# Designing a minibinder for a Nautilia transporter

The target is a transporter from Nautilia, possibly just one domain of it. Its binding site combines hydrophobic strand residues with charged and polar residues, many of them in loops.

Target sequence: MNKLIGEITDIQSLERLNLIKCKVGSQTVNVLMLEMNIDMKPGKKAELLIKPTAVSISGERCSFENSLRGQISEINKGEILSSITVDVEGFEIECIMLSEYDNFEKNVFVMFKANDVAIGKVFE

Starting binder, 93 residues: NNFYDRNFSLKVGTFSIDKNGKIGYHTYDFTGKFPDIIELMKETFDEEEIPLDSNQLEIMIEYFEEELDDDDDDDDKEINLSIGGFSFTLTPQ

Co-folded model of the target and the binder:
């Protein structure tokens, strides 16, 4: 499971549904969240969780709710599946994809939906 | 402590949106050993036609397993996880 640490910068609420924006380095991660954990406020840090199979990689930015610039640091090519690791703001993000689609230049976009991001721990 | 041998209460919150954009909120409670809770939740969600995808389920299982393996004297502590349209609260019994 991929883990990032982000600082909560904005919370937009519609009743118990929340759009949380987290700053990860110079980039922003969007998270859809039903109800908030206690003490969730702008300025606090949160653990962000993303499954490697929910991560896509592209050479160009696409219409995803999250699109983070990064650099490929490792490719582990298998017969059917490949694991691609991308360095994003000092975090390593693993993407699992079909091996026929793992031919990228070093600079890529890591993409995932806001509802595929989990929030676990919240710290100061 | 063996995570799979312990008894828990799992509270699950979810929401629905009607055609006018009005949000409805729903809560489910399950108790028992964690594997039994997962099976009960799956059966309930199938009957209620509530979509819970395998990625969300795997994140929930992995997160709770890791948090309880931390062994930080948190035997009575609630563990919360929010993902997509779901809110999960796991409480040791």
């Amino acid at each position: 499971m991929n883990k990032l640490i982000g600082e909560i910068t904005d919370i937009q609420s519609l009743e118990r549904l929340n759009l949380i924006k987290c700053k990860v380095g110079s980039q922003t991660v969007n998270v859809l969240m039903l109800e908030m954990n206690i003490d969730m406020k702008p300025g606090k840090k949160a653990e962000l969780l993303i499954k490697p199979t929910a991560v896509s990689i592209s050479g160009e930015r696409c219409s995803f709710e999250n699109s983070l610039r990064g650099q490929i640091s490792e490719i582990n090519k298998g017969e059917i599946l490949s694991s691609i690791t991308v360095d994003v703001e000092g975090f390593e993000i693993e993407c699992i994809m079909l091996s026929e689609y793992d031919n990228f230049e070093k600079n890529v976009f890591v993409m995932f939906k806001a509802n595929d991001v989990a929030i676990g721990k919240v710290f100061e | 402590n063996n995570f799979y041998d312990r008894n828990f209460s799992l509270k699950v919150g979810t929401f629905s949106i009607d055609k006018n954009g009005k949000i409805g909120y729903h809560t489910y409670d399950f108790t028992g050993k964690f594997p039994d809770i997962i099976e009960l939740m799956k059966e309930t969600f199938d009957e209620e036609e509530i979509p819970l995808d395998s990625n969300q389920l795997e994140i929930m299982i992995e997160y709770f397993e890791e948090e309880l393996d931390d062994d930080d004297d948190d035997d009575d502590k609630e563990i919360n996880l929010s993902i997509g349209g779901f809110s999960f609260t796991l409480t040791p019994q």

The binder's first two strands meet target L14, E15, R16, L17 and L34. Its third strand pairs with the target backbone at I119, and its second helix lies across target M1, L49 and K51.

All structures and binding outcomes here come from prediction, and none is measured. Each mutant is made from, and compared with, the parent sequence, meaning the best design so far.

## 1. E58R, Y63E and L81V

What happens when binder helix 2 receives E58R and Y63E, and strand 3 receives L81V?

Result: Computed binding goes down. In the parent sequence, E58 forms a salt bridge with target K51, Y63 rests against target L49 and G120, and L81 only grazes the target. The mutant cannot be placed reliably. Charge reversal and loss of the aromatic ring are both plausible causes, but their effects cannot be separated.

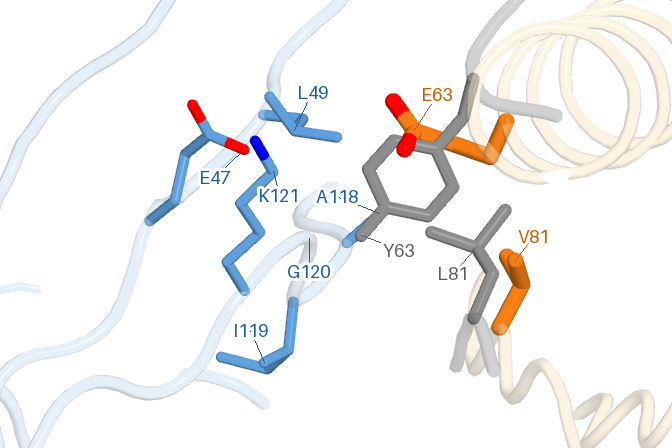
Y63E and L81V, with old side chains gray and new ones orange, near target L49, I119 and G120 in blue. The close-ups each come from a single predicted structure, whose polar contacts are dashed; the text goes by what most predictions agree on, which may be fewer bonds.

## 2. E62L

How does E62L, in binder helix 2, fare?

Result: The mutant is a poorer predicted binder. Binder E62 lies against target M1. Leucine might seem a natural partner for methionine, but its placement is uncertain, and this contact does not explain the loss.

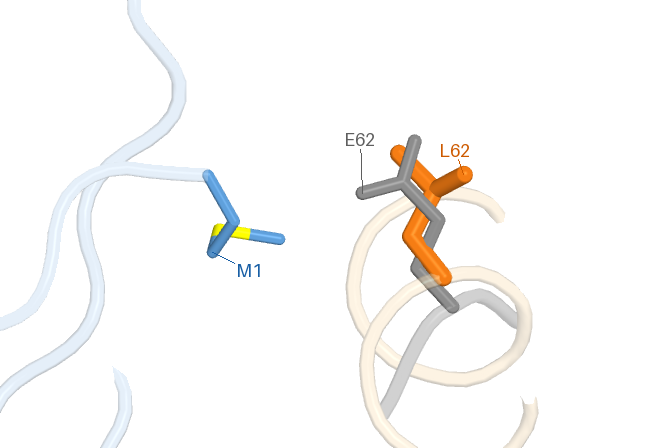
E62L beside target M1.

## 3. Q56M, E62L and Y63L

What follows from three hydrophobic replacements in binder helix 2, Q56M, E62L and Y63L?

Result: A predicted loss. Binder Q56 originally brushes target N115, while Y63 provides both packing and a hydrogen bond to the backbone of target K121. No dependable pose emerges. Since E62L is unfavorable alone, the loss says little about the other two replacements.

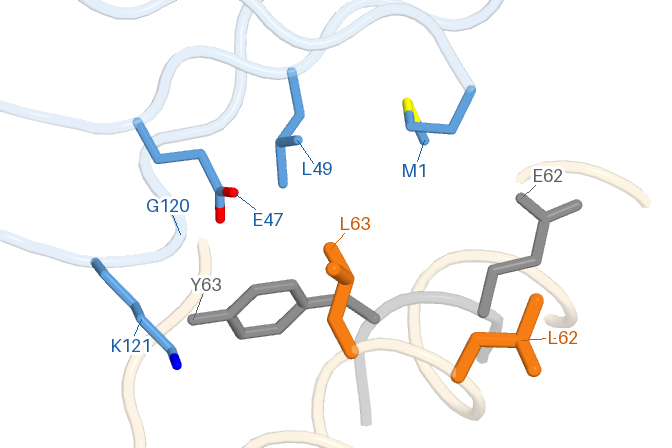
Y63L and E62L with target M1, L49 and K121.

## 4. I23F

Does I23F, which puts an aromatic ring on binder strand 2, change the prediction?

Result: Computed binding stays about the same, and the parent sequence is retained. Binder I23 leans on target L14. Another hydrophobic side chain seems tolerated, though where the ring sits is unresolved.

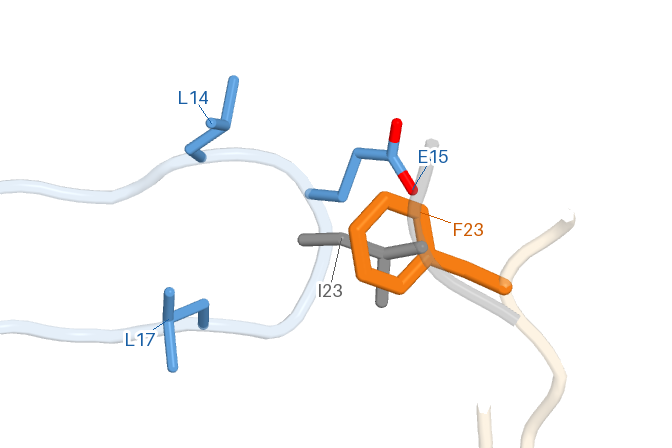
I23F near target L14, E15 and L17.

## 5. E58R, E66D and L81T

How does the binder respond to E58R and E66D in helix 2, together with L81T in strand 3?

Result: It is expected to be a weaker binder. Binder E58 and E66 form salt bridges with target K51 and K3, respectively. Arginine reverses one charge, aspartate shortens the other's reach, and threonine adds polarity near target L49 and A118. Any of these could contribute, and the new contacts are unknown.

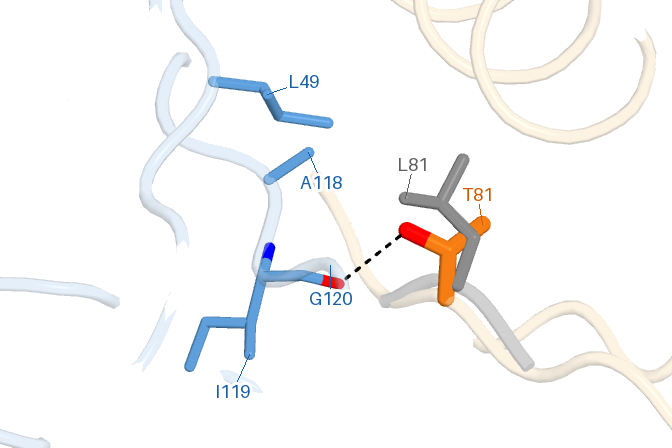
L81T with target L49, A118, I119 and G120.

## 6. F15I

What does F15I do on binder strand 1?

Result: The prediction is essentially unchanged, and the replacement is not kept. Binder F15 nestles against target L17 and L34. The mutant's pose is uncertain, but the outcome suggests that a nonpolar side chain can serve here without being aromatic.

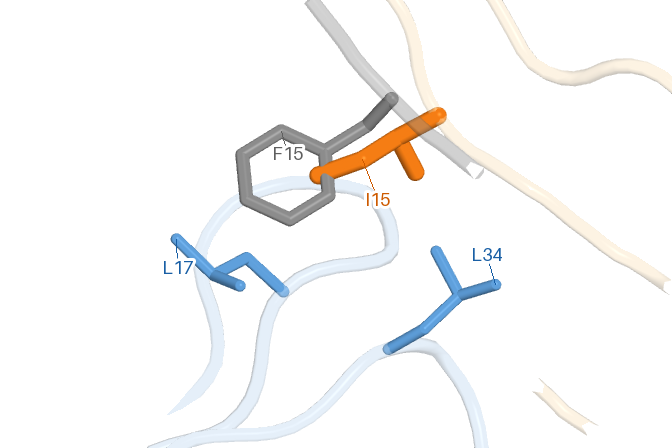
F15I beside target L17 and L34.

## 7. E58P

What is the effect of E58P in binder helix 2?

Result: The mutant comes out behind in the prediction. Proline cannot keep the salt bridge to target K51, and it also tends to distort helices. With no trustworthy model of the complex, either explanation remains possible.

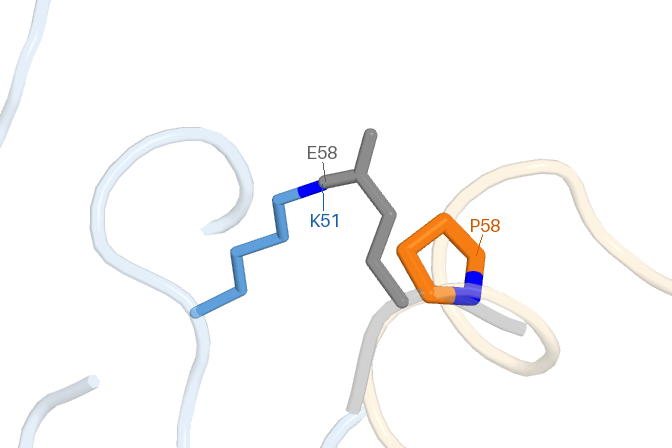
E58P next to target K51.

## 8. T27D

What happens when T27D adds a negative charge to binder strand 2?

Result: Computed binding goes up, and this mutant becomes the parent sequence. Binder T27 has no consistent partner, whereas D27 forms a salt bridge with target R16, the likely source of the gain. Elsewhere, binder N80 meets target M36, and binder D53 no longer sits close to the similarly charged target D116. Binder N55 and E62 lose their contacts with target T53 and M1.

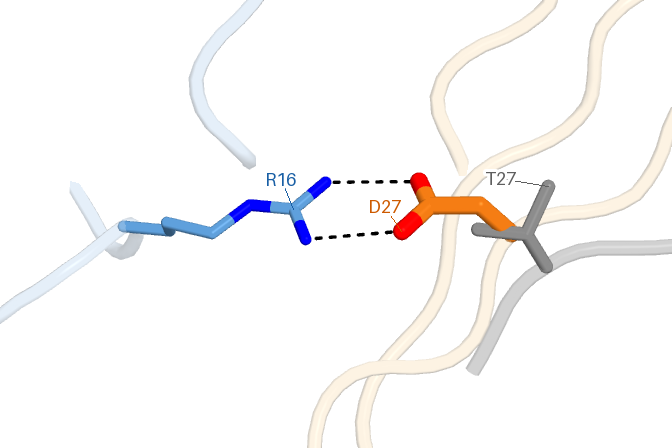
T27D beside target R16.

## 9. D27E, E66H and T89E

How do D27E in binder strand 2, E66H in helix 2 and T89E in strand 4 work together?

Result: They bring a large predicted loss. Binder D27 pairs with target R16, while E66 and T89 only skim target K3 and M36. The longer glutamate may fit R16 less well, but without a reliable pose or separate mutants, no single replacement can be blamed.

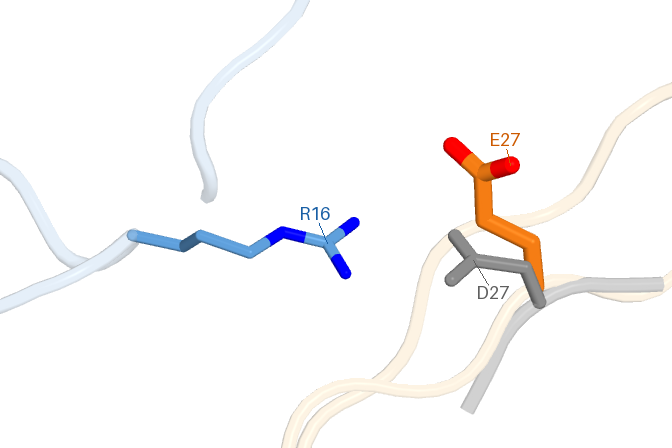
D27E near target R16, overlaid on the parent's pose.

## 10. Y25K

What does Y25K, on binder strand 2, do?

Result: Computed binding falls. Binder Y25 lies against target E15, R16 and L34, and hydrogen-bonds to E15 and the R16 backbone. K25 makes only a glancing contact with target E35. The binder shifts, and its D27 loses the bridge to target R16, suggesting that tyrosine helps hold this strand in place.

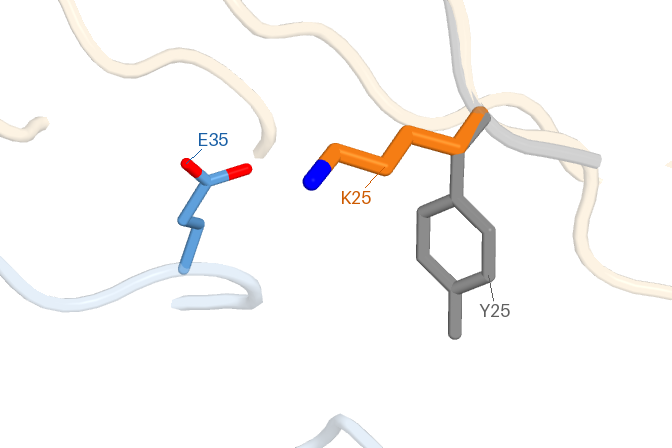
Y25K near target E35, with the parent overlaid on the mutant's pose.

## 11. K42L, D53S and S82A

What comes of K42L in binder helix 1, D53S in a loop and S82A in strand 3?

Result: The mutant comes out about level in the prediction and is not carried forward. Binder positions 42 and 53 have no stable target contact before or after. Like serine, A82 touches target M33 and shares a backbone hydrogen bond with target I119. It also reaches target M36, and binder E62 gains a salt bridge to target K51, without evident net benefit.

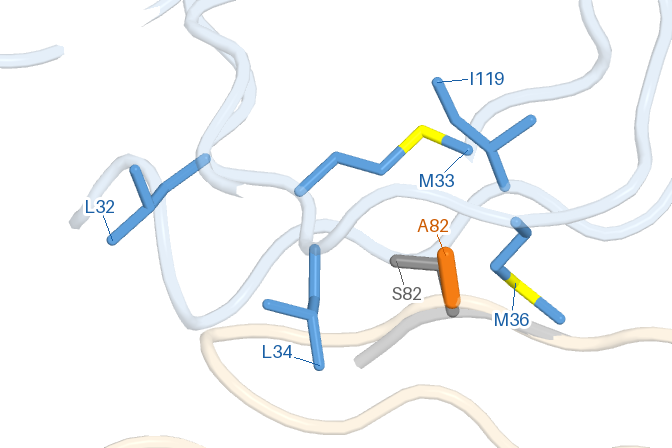
S82A with target M33, M36 and I119.

## 12. Y25E

How does an acidic replacement, Y25E, fare on binder strand 2?

Result: The mutant is a poorer predicted binder. Its pose is unresolved, but glutamate lacks the ring that covers target E15, R16 and L34. Since either charge at this position lowers computed binding, losing tyrosine's packing and hydrogen bonds is the simplest explanation.

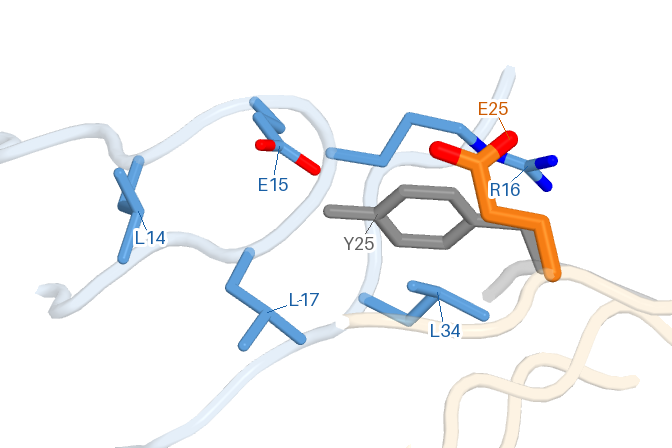
Y25E near target E15, R16 and L34, overlaid on the parent's pose.

## 13. F15Y

What happens when F15Y adds a hydroxyl group on binder strand 1?

Result: A predicted loss. The ring still contacts target L17, but binder S82 trades its backbone hydrogen bond with target I119 for a bond to the target L34 backbone. Binder N80 loses its packing, while N55 gains contacts. The hydroxyl may suit this leucine patch poorly, which would fit the tolerance for isoleucine.

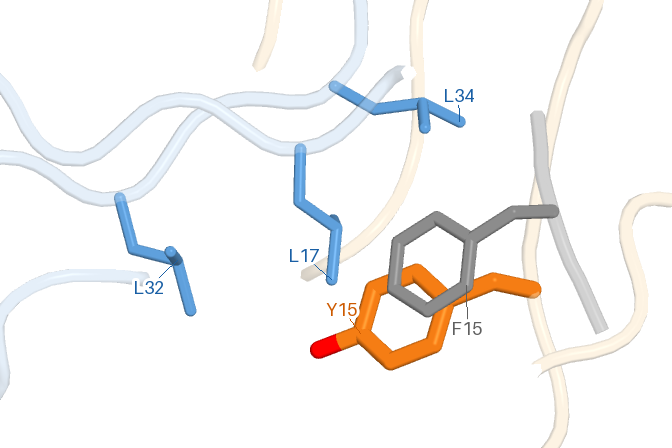
F15Y with target L17, L32 and L34.

## 14. I83S

What follows when I83S puts a small polar residue on binder strand 3?

Result: Computed binding goes up sharply, making this the new parent sequence. Both side chains touch target A118, and binder F15 regains contact with target L34. These modest differences do not explain so large a gain. One possibility is that serine fits more easily against the nearby target backbone.

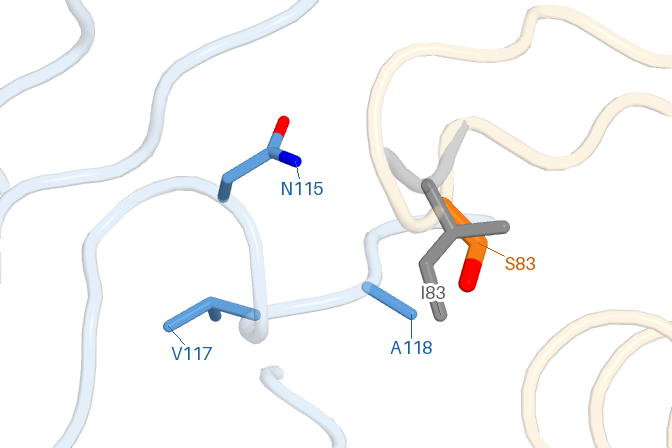
I83S with target N115, V117 and A118.

## 15. E49G, Q56K and S82A

How does the binder fare with E49G in a loop, Q56K in helix 2 and S82A in strand 3?

Result: It is expected to be a stronger binder, and all three replacements join the parent sequence. Binder Q56 has no regular partner, but K56 forms a salt bridge with target D116 and hydrogen-bonds to the target N115 backbone. Binder A82 adds contact with target M36 as binder N80 and S87 lose theirs, and position 49 stays unengaged. Binder N55 and E62 also gain contacts. K56 is a plausible contributor, although no mutant isolates it.

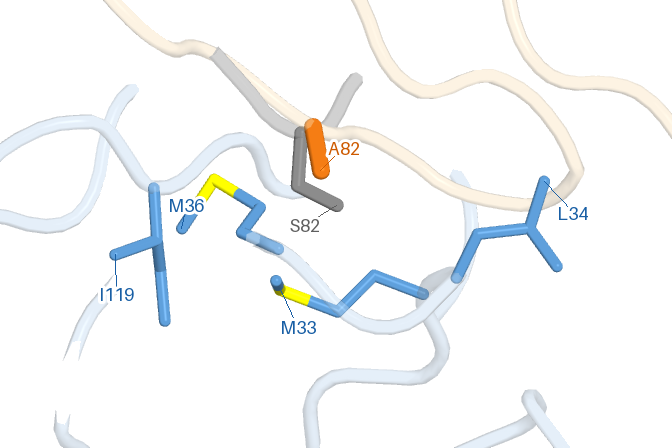
S82A with target M33, L34, M36 and I119.

## 16. T14A, F15Y and S87A

What do T14A and F15Y in binder strand 1 do alongside S87A in strand 4?

Result: The mutant comes out far behind in the prediction. Binder T14 and S87 lightly touch target L34, while F15 sits against target L17 and L34. F15Y is unfavorable alone in an earlier parent sequence, and the alanines may further unsettle the strands, but no reliable pose confirms this.

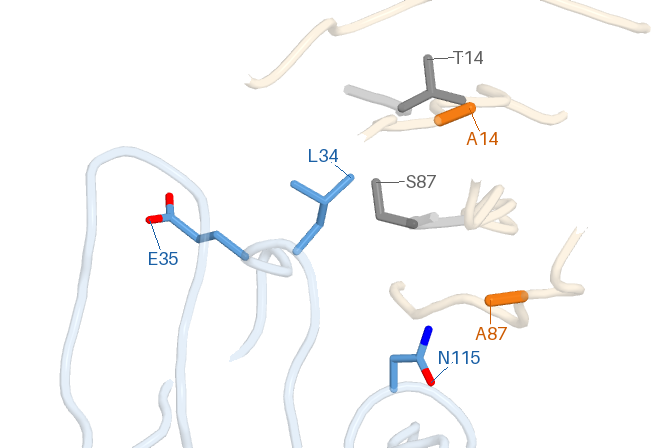
S87A and T14A near target L34, E35 and N115, overlaid on the parent's pose.

## 17. G13W, F15Y and Y25E

What is the combined effect of G13W and F15Y in binder strand 1 and Y25E in strand 2?

Result: Computed binding drops steeply. F15Y and Y25E each give a predicted loss alone, and both alter residues that contact target L34. Tryptophan could also crowd target R16 and L34, which binder G13 just reaches, though the mutant's arrangement is unknown.

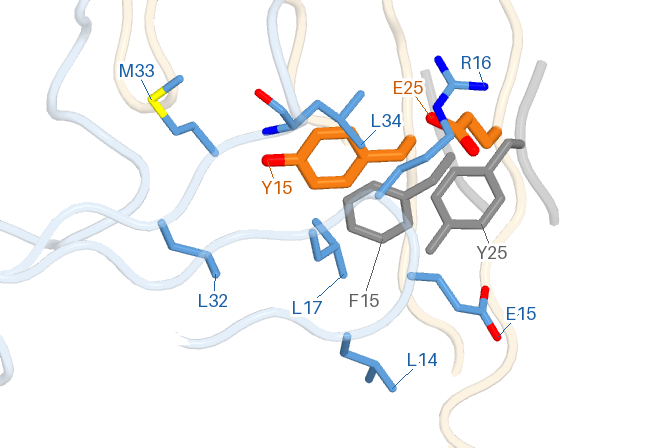
Y25E and F15Y near target E15, R16, L17 and L34, overlaid on the parent's pose.

## The final design

The best design is mutant 15, carrying T27D, E49G, Q56K, S82A and I83S. It is a far better predicted binder than the start, and its interface is modelled with confidence.

Final sequence: NNFYDRNFSLKVGTFSIDKNGKIGYHDYDFTGKFPDIIELMKETFDEEGIPLDSNKLEIMIEYFEEELDDDDDDDDKEINLASGGFSFTLTPQ

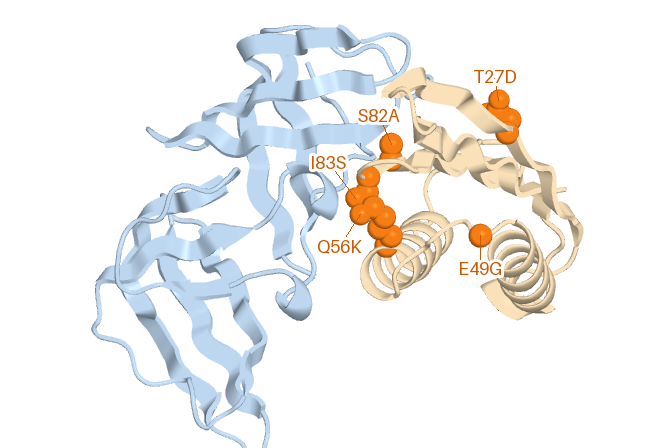
The final complex, with the target pale blue, the binder pale orange and side chains that differ from the start as orange spheres.

## What this target wants from a binder

On binder strands 1 and 2, the predictions favor a nonpolar residue at 15 against target L17 and L34, tyrosine at 25 across target E15, R16 and L34, and aspartate at 27 opposite target R16.

On strand 3, they favor serine over isoleucine at 83. In the final model, binder S83 hydrogen-bonds to the backbone of target N115 and V117, while binder G84 pairs with the backbone of target L32, L34 and N115. Either serine or alanine at binder position 82 supports the backbone bond to target I119.

On helix 2, the favored design matches the target's charges: binder K56 faces target D116, binder E58 and E62 face target K51, and binder E66 and E67 face target K3 and K121. Binder I59 and Y63 supply packing. Most of these helix contacts are not tested individually.

The predictions argue against tyrosine at binder position 15, lysine or glutamate at 25, proline at 58 and leucine at 62. Overall, they favor complementary charges and close backbone pairing, with the existing nonpolar contacts on target L17 and L34 preserved.